Researcher: My target is a DUF1194 domain-containing protein from Roseovarius: MPRLRSLFASAGAGVLLCFAATSVDACRQALVLGLDVSLSVNRFDFALQRNGLADALTDEAVMQALLAGPEQPVTLAVFEWSGQFNQTLLVDWTVIDSPATLQEIALVLREAPQGLRSGRTGLGAAMVYARDLLRQRPDCAVWTVDISGDGVNNNGVDPSRVRALMQAEDIGVNALVIEQPLVTPEPGTPSLSTYFAANVIVGPQAFAEVIHDFESYGAAIRRKLLRELEPVVGQAPRKTPRRLAQLP

The starting minibinder, 91 residues long, is: MKSLEEKMDIEEFKEAVSDAPEEALEKLVELYKEFIKNLPKLLEENTDKESRLEIFEDFSDEVQDILGEYGVEQSDEYREVMKKIKEVILS

The predicted pose of the binder on its target:
């Protein structure tokens, strides 16, 4: 049933179309979660990511935050990424309207088959993929990306170029940065967290969480979700709908 | 039975990189033709999807190097065409 596109079939309805666009905040936040599954993420760490996120989405505090304000719900999408041409949508846009919905998402995260993964890190391409997903949800007041990563971009478009586009579209990008102590950093090379701050993080309330092993992933993503779901301080109310890719 | 040349149409690839300057376009076309020429043997010698993904990614890295050398941005059309090429290689 259409919500505000009231009825093309009503007699003399042509005039009614002029004001149907006034209810643009059916969704308070579109949240896209991107999981780095490049081959540097071994099979145990892959499972820690999937299970950690599933546990976080079913945590009592996180569920309360997601389900708050049911008249303007959150919608959620989850994808995995590796090389510039390797993105897999695990959870397509899902309106978070009940605890049962979150349990179903958690089950998908735990059970979905592992797709083909690249040894390359297409971080900029992952940001493009997230941006393209968000552009499907112009009905949402806030657009947020939460991207996890353990390496710098080495495949595809430069993240800083995509960051600039996302900034222009009022997309917030937060990161979970996994700084594993595998190799001594080269002198003069910025830390991974510094790299993300300069090239990925964008928005007035944007932030990064830094961890040093995947065992910490579940606790970190839980903290990030709670923070990402808080009302955005200082953001002006959106006066017009975002540009819709599918509208005439 | 469709050949690789039919499945991986060079004109579609040329259109996807048409913003490239003439020199870059010539290099990209040469790279593409050489790749198509060698691909049947590569696919016969590599039957698993992981090896075939690496074949595709080596090719895409060479394309990216040329695009980067000439400052050419990767368009949505380019990404779509490259994904089609990946699907053919992995099939």
């Amino acid at each position: 049933m259409p919500r505000l596109r009231s009825l093309f079939a009503s007699a003399g309805a042509g005039v009614l179309l002029c004001f149907a666009a006034t209810s643009v905040d059916a969704c308070r936040q579109a949240l896209v979660l991107g999981l780095d599954v490049s081959l540097s993420v071994n099979r145990f760490d892959f499972a820690l990511q999937r299970n950690g996120l599933a546990d976080a989405l079913t945590d009592e505090a996180v569920m309360q935050a997601l389900l708050a304000g049911p008249e303007q719900p959150v919608t959620l999408a989850v994808f995995e990424w590796s090389g510039q041409f390797n993105q897999t949508l695990l959870v397509d846009w899902t309106v978070i309207d009940s605890p049962a919905t979150l349990q179903e998402i958690a089950l998908v995260l735990r059970e979905a088959p592992q797709g083909l993964r690249s040894g390359r890190t297409g971080l900029g391409a992952a940001m493009v993929y997230a941006r393209d997903l968000l552009r499907q949800r112009p009905d949402c007041a806030v657009w947020t990306v939460d991207i996890s990563g353990d390496g710098v971009n080495n495949n595809g478009v430069d993240p800083s170029r995509v960051r600039a586009l996302m900034q222009a579209e009022d997309i917030g990008v937060n990161a979970l940065v996994i700084e594993q102590p595998l190799v001594t950093p080269e002198p003069g090379t910025p830390s991974l967290s510094t790299y993300f701050a300069a090239n990925v993080i964008v928005g007035p309330q944007a932030f990064a969480e830094v961890i040093h092993d995947f065992e910490s992933y579940g606790a970190a993503i839980r903290r990030k979700l709670l923070r990402e779901l808080e009302p955005v301080v200082g953001q002006a109310p959106r006066k017009t709908p975002r540009r819709l890719a599918q509208l005439p | 039975m469709k050949s690789l040349e039919e499945k991986m149409d060079i004109e579609e690839f040329k259109e996807a990189v048409s913003d490239a300057p003439e020199e870059a376009l010539e290099k990209l076309v040469e790279l593409y033709k050489e790749f198509i020429k060698n691909l049947p043997k590569l696919l016969e010698e590599n039957t698993d999807k992981e090896s075939r993904l690496e074949i595709f990614e080596d090719f895409s890295d060479e394309v990216q190097d040329i695009l980067g050398e000439y400052g050419v941005e990767q368009s949505d059309e380019y990404r779509e065409v490259m994904k089609k090429i990946k699907e053919v290689i992995l099939s």

Where do they meet?

Modeller: The binder's third and fourth helices cover the target's loop residues Phe85 and Leu116, while its acidic side chains pair with target Arg120 and Arg161. Structures and outcomes here are all computed, so prediction, not an assay, settles each comparison. Each variant is built on, and judged against, the best design so far, the baseline.

Researcher: In helix 3, Leu53 rests against target Asn86, Leu116 and Ser118, while Glu69 has no lasting contact. Is isoleucine in place of Leu53, with aspartate in place of Glu69, an improvement?

Modeller: No, it's a predicted step backward. No reliable pose emerges to explain why, and neither change can be singled out.

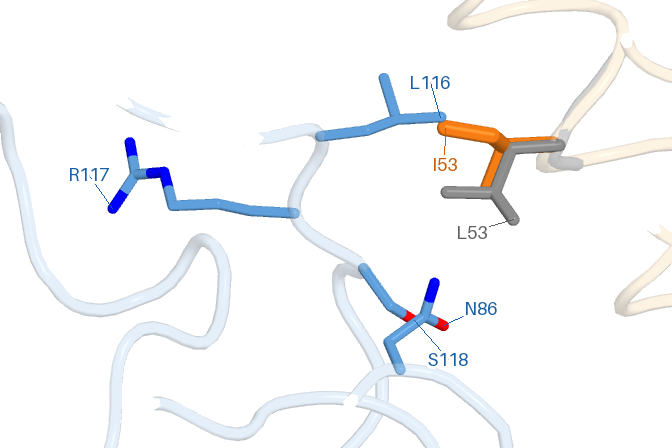
Isoleucine (orange) in place of Leu53 (gray), overlaid on the baseline pose, with target Asn86, Leu116 and Ser118 in blue. In every panel, a dashed line is a polar contact in that particular model; the discussion ignores those that don't recur across predictions.

Researcher: I need something at least as good as the baseline. Does tyrosine in place of Ser60, which touches target Phe85 from helix 3, clear that bar?

Modeller: No, it's predicted to fall short. Its placement is uncertain, but a large ring may not fit where serine does.

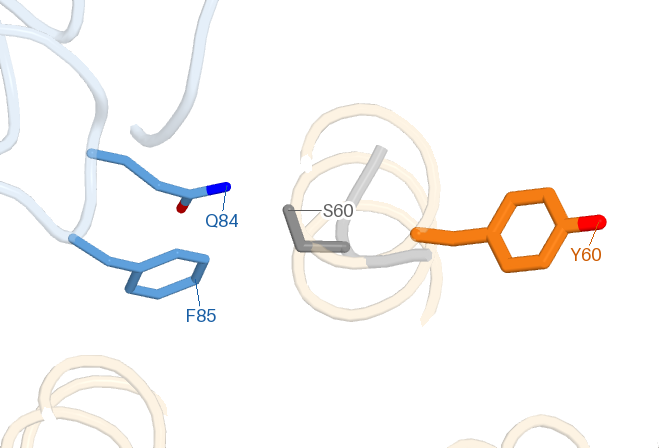
Tyrosine in place of Ser60, with target Gln84 and Phe85.

Researcher: Met82, in helix 4, also touches target Phe85. My colleague thinks methionine in place of Leu53, with isoleucine in place of Met82, binds more poorly. Is that true?

Modeller: Yes, the prediction agrees, though it gives no dependable pose. Both changes stay hydrophobic, so side-chain shape may matter at one position or both.

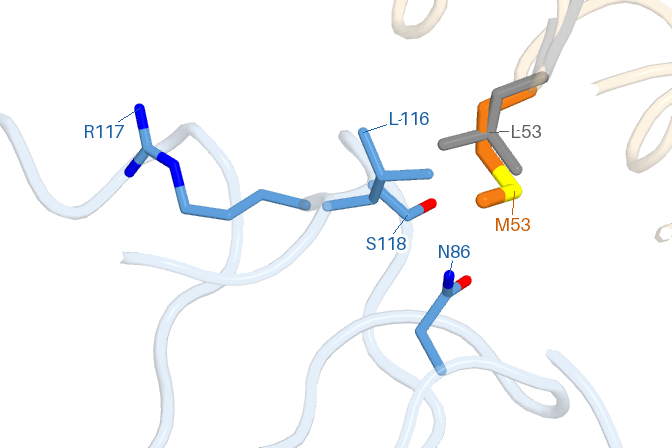
Methionine in place of Leu53, with target Asn86, Leu116 and Ser118.

Researcher: The binder's loop residue Glu73 forms a salt bridge with target Arg161. Would arginine in its place bind weaker or stronger?

Modeller: Weaker, by prediction. The new contacts are unresolved, but the change probably turns attraction into repulsion.

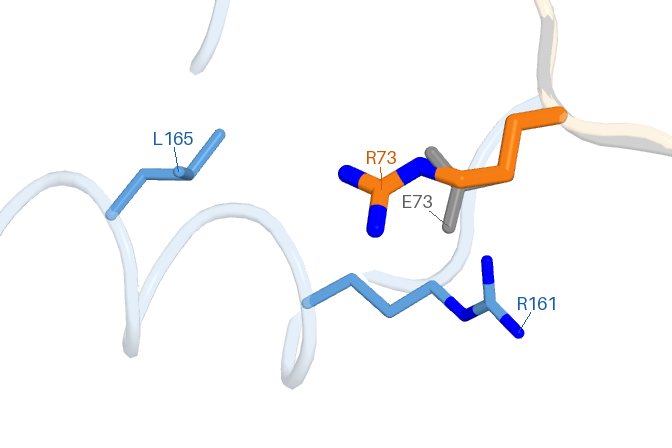
Arginine in place of Glu73, overlaid on the baseline pose, with target Arg161 and Leu165.

Researcher: Glu57, in helix 3, hydrogen-bonds to target Ser118 and makes a salt bridge with Arg120. If I introduce glutamine there, does binding go down?

Modeller: Yes, predicted binding drops, with no trustworthy pose. Glutamine keeps the size and can still hydrogen-bond, which suggests the charge matters.

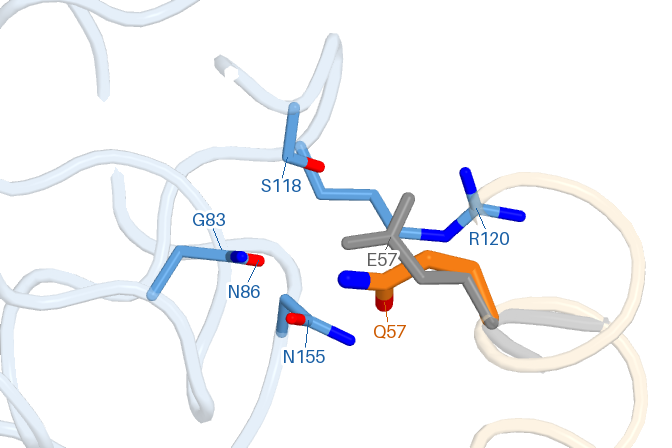
Glutamine in place of Glu57, overlaid on the baseline pose, with target Ser118 and Arg120.

Researcher: Gln64, in helix 3, hydrogen-bonds to target Gln84 and the backbone of Gly156. Is aspartate in its place an improvement?

Modeller: Yes, a large predicted improvement, and it becomes the baseline. Asp64 keeps only the Gln84 bond. Elsewhere, binder Lys83 gains a hydrogen bond to target Gln87, and binder Asp76 nears the like-charged target Asp132. The shorter side chain may let the helices settle more favorably.

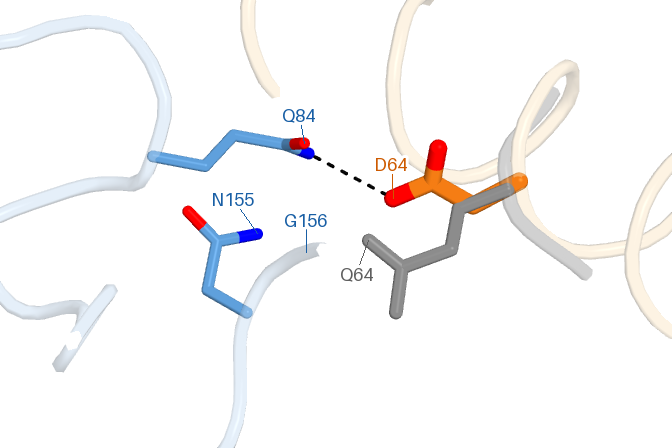
Aspartate in place of Gln64, with target Gln84, Asn155 and Gly156.

Researcher: Gly68, in helix 3, has no stable target contact. Is lysine in its place at least as good as the baseline?

Modeller: Yes, it's predicted to match, so the baseline stays. Binder Gln74 gains a hydrogen bond to target Gln84, but the lysine finds no partner, which may explain the tie.

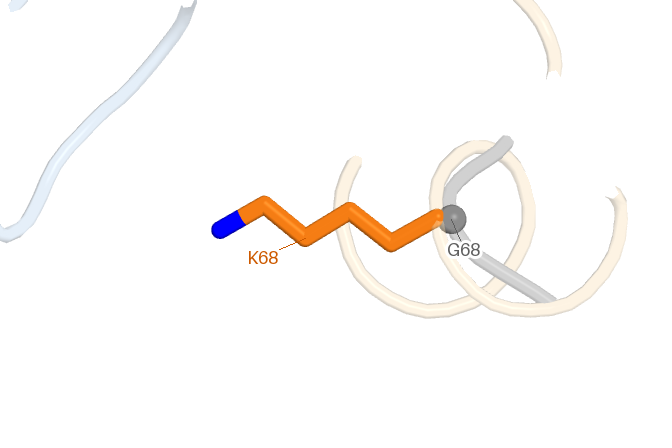
Lysine in place of Gly68, with no target residue near enough to show.

Researcher: Phe56, in helix 3, and Met82 both lie against target Phe85. My colleague expects poorer binding from tryptophan in place of Phe56 with valine in place of Met82. Do you agree?

Modeller: Yes, predicted binding is far poorer, and the pose is unreliable. Tryptophan might crowd Phe85, or valine might leave a gap.

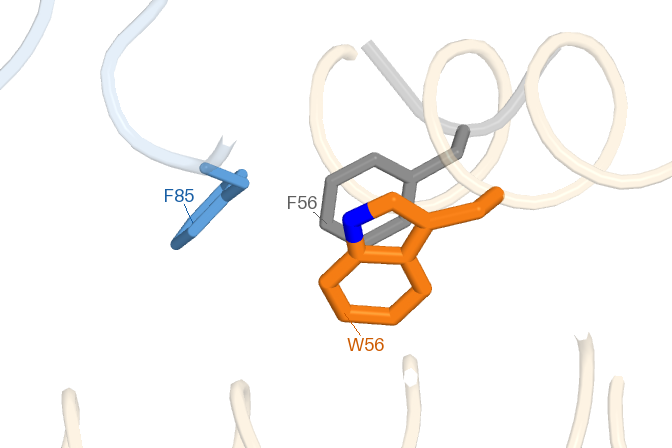
Tryptophan in place of Phe56, with target Phe85.

Researcher: Glu50, in helix 3, touches target Leu116. Would arginine in place of Glu50, with lysine in place of Gly68, bind weaker or stronger?

Modeller: Stronger, the prediction says, and both changes carry forward. Arg50 hydrogen-bonds to the backbone of target Arg117, while Lys68 remains unpartnered. Since the lysine alone makes little difference, the arginine probably supplies the gain.

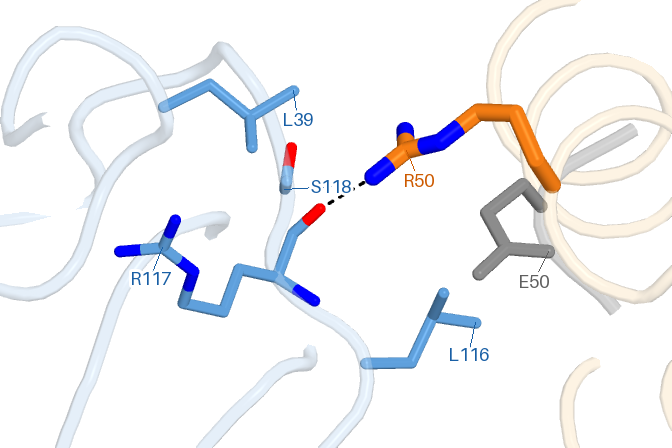
Arginine in place of Glu50, with target Leu116 and Arg117.

Researcher: Glu73 pairs with target Arg161, and Leu90, in helix 4, leans on target Leu116. If I introduce aspartate in place of Glu73 and glutamine in place of Leu90, does binding go down?

Modeller: Yes, computed binding drops. Asp73 keeps the salt bridge, but Gln90 only grazes Leu116. Lost hydrophobic packing is a plausible cause, though the changes aren't separated.

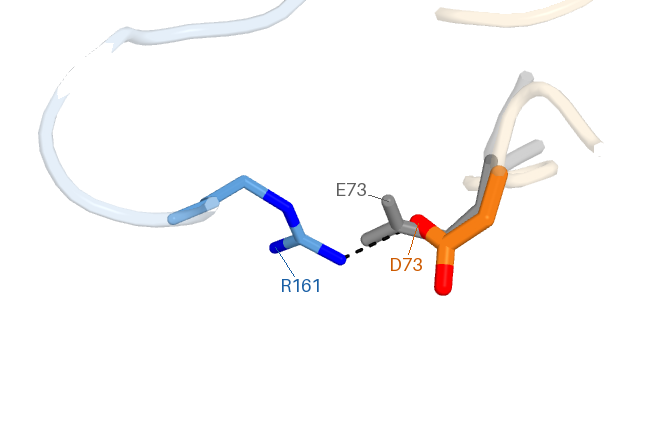
Aspartate in place of Glu73, with target Arg161.

Researcher: Lys83, in helix 4, contacts target Phe85 and hydrogen-bonds to Gln87. Does tyrosine in its place improve on the baseline?

Modeller: Yes, it's a predicted improvement and joins the baseline. Tyr83 keeps both contacts, and binder Lys86 now also presses against Phe85. The ring probably suits this aromatic neighbor while preserving hydrogen bonding.

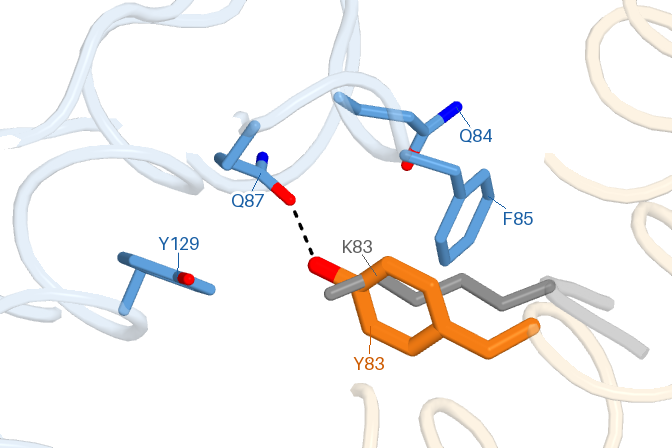
Tyrosine in place of Lys83, with target Phe85, Gln87 and Tyr129.

Researcher: Lys86, in helix 4, also hydrogen-bonds to the backbone of target Phe85. Does methionine in its place at least match the baseline?

Modeller: No, it's expected to fall short. Met86 still touches Phe85, but the hydrogen bond is gone. That loss apparently outweighs extra packing elsewhere against target Ser118 and Arg161.

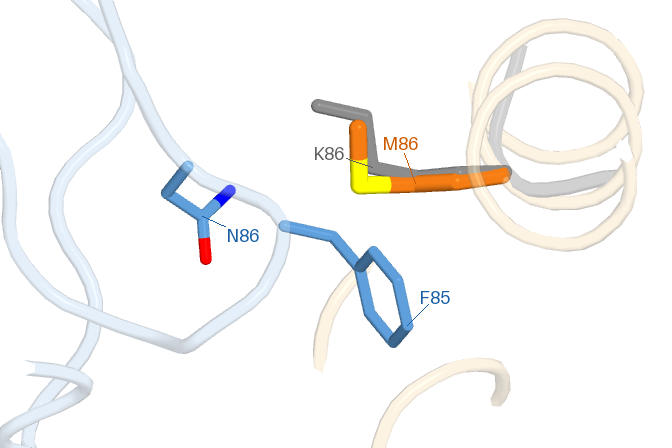
Methionine in place of Lys86, with target Phe85 and Asn86.

Researcher: Asp61, in helix 3, forms a salt bridge with target Arg120 and a hydrogen bond with Asn155. Does leucine in its place bind more poorly, as my colleague thinks?

Modeller: No, modelled binding is comparable, and the baseline stays. Leu61 hardly reaches either partner, binder Asp58 loses its Arg120 bridge, and binder Glu57 and Lys86 lose some packing. The contacts don't explain why this is tolerated.

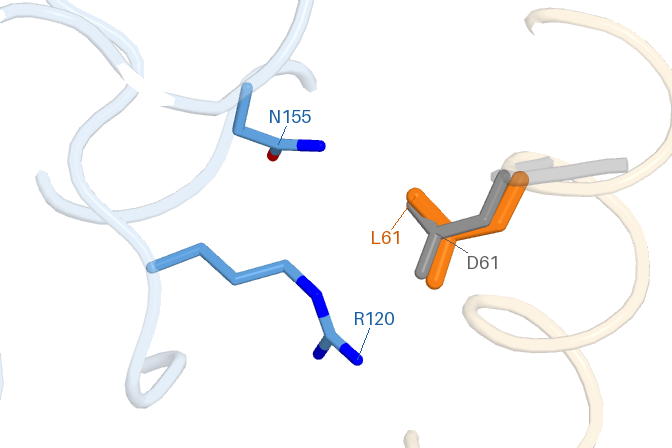
Leucine in place of Asp61, with target Arg120 and Asn155.

Researcher: Would arginine in place of Met82, which sits against target Phe85, bind weaker or stronger?

Modeller: Far weaker, by prediction. There's no dependable pose, but a charge is probably costly in this hydrophobic contact. Every variant replacing Met82 fares worse, though only this one isolates the position.

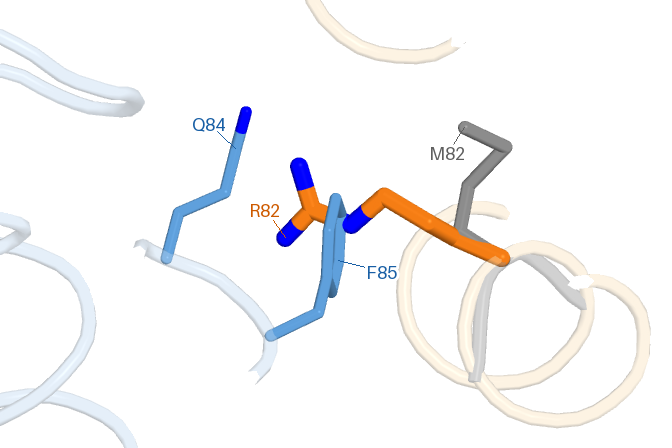
Arginine in place of Met82, overlaid on the baseline pose, with target Gln84 and Phe85.

Researcher: Arg79, in helix 4, touches target Phe85 and Val128, close to the like-charged Arg131. If I put methionine there, does binding go down?

Modeller: Yes, it's predicted to drop. Met79 keeps only Phe85, and binder Lys86 stops packing against that residue, although binder Leu53 gains target Ser118. Arginine's reach may be worth more than relief from repulsion.

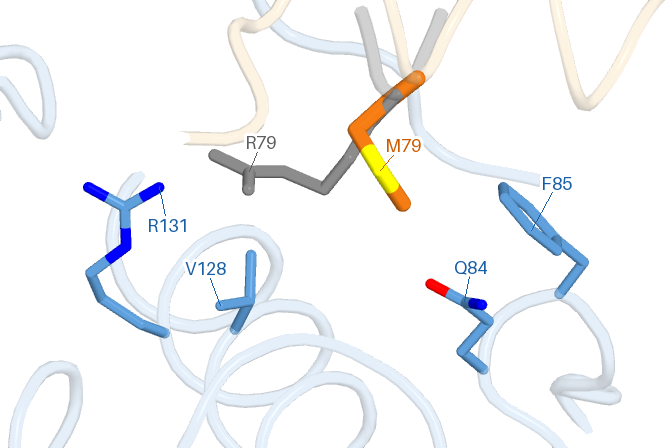
Methionine in place of Arg79, with target Phe85, Val128 and Arg131.

Researcher: Leu53 contacts target Asn86 and Leu116, while Tyr78, in helix 4, just brushes target Phe85. Is aspartate in place of Leu53, with isoleucine in place of Tyr78, an improvement?

Modeller: No, it's a computed step backward. Asp53 hydrogen-bonds to Asn86 and still meets Leu116, while Ile78 has no consistent contact. The binder's Asp58 salt bridge and Lys86 packing disappear. Aspartate may suit Leu116 poorly, but either change could be responsible.

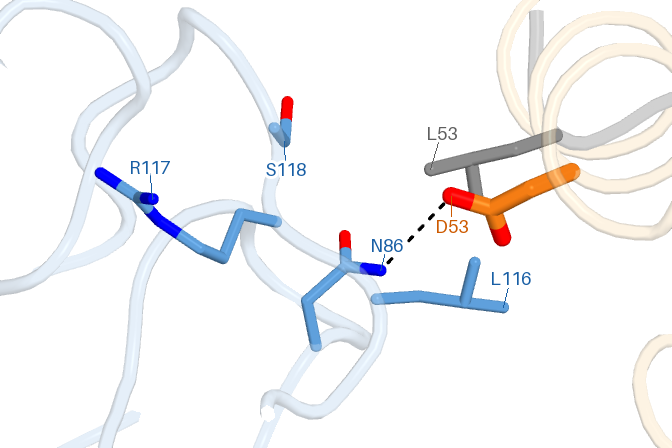
Aspartate in place of Leu53, with target Asn86 and Leu116.

Researcher: Tyr83 engages target Phe85 and Gln87, whereas Val88, also in helix 4, has no regular partner. Does glutamate in place of Tyr83, with isoleucine in place of Val88, at least equal the baseline?

Modeller: No, it's predicted to fall far short. Glu83 touches Phe85 but loses the Gln87 bond, and binder Arg79 and Lys86 lose packing. Ile88 stays unengaged, so I suspect the glutamate, though it isn't isolated.

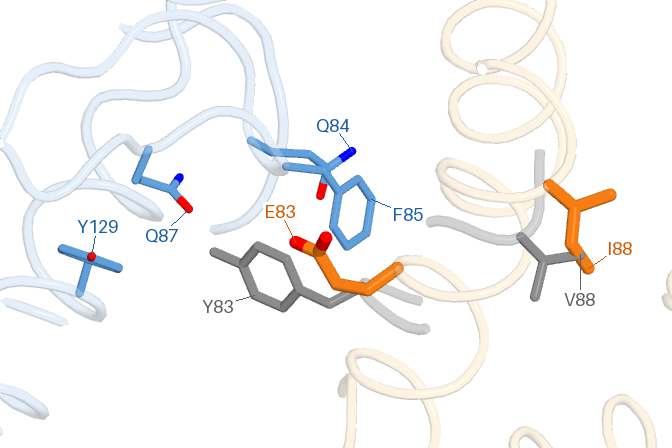
Glutamate in place of Tyr83 and isoleucine in place of Val88, with target Phe85 and Gln87.

Researcher: Which design ranks highest?

Modeller: The one with arginine in place of Glu50, aspartate in place of Gln64, lysine in place of Gly68 and tyrosine in place of Lys83. Its interface is confidently modelled, and it's predicted to bind far better than the start: MKSLEEKMDIEEFKEAVSDAPEEALEKLVELYKEFIKNLPKLLEENTDKRSRLEIFEDFSDEVDDILKEYGVEQSDEYREVMYKIKEVILS

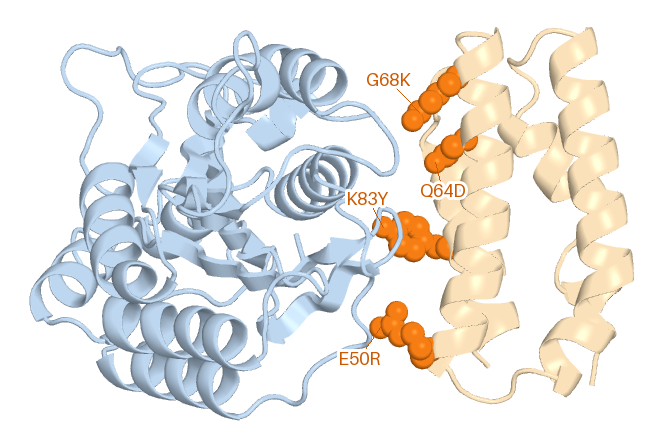
The whole final complex, target pale blue and binder pale orange, with side chains that differ from the start as orange spheres.

Researcher: What does this target want from a binder?

Modeller: The predictions favor surrounding target Phe85 with the binder's hydrophobic Phe56 and Met82, small Ser60, long Arg79, and Tyr83 and Lys86, which both pack and hydrogen-bond. Target Leu116 appears to suit leucines at binder positions 53 and 90.

Around that core, they favor acids at binder positions 57 and 73 for target Arg120 and Arg161, aspartate at 64 for target Gln84, and probably arginine at 50 for the target's Arg117 backbone. Binder positions 61 and 68 look more forgiving. The predictions argue against bulk at 60, positive charge at 73 or 82, neutralizing 57, methionine at 79 or 86, and probably an acid at 83.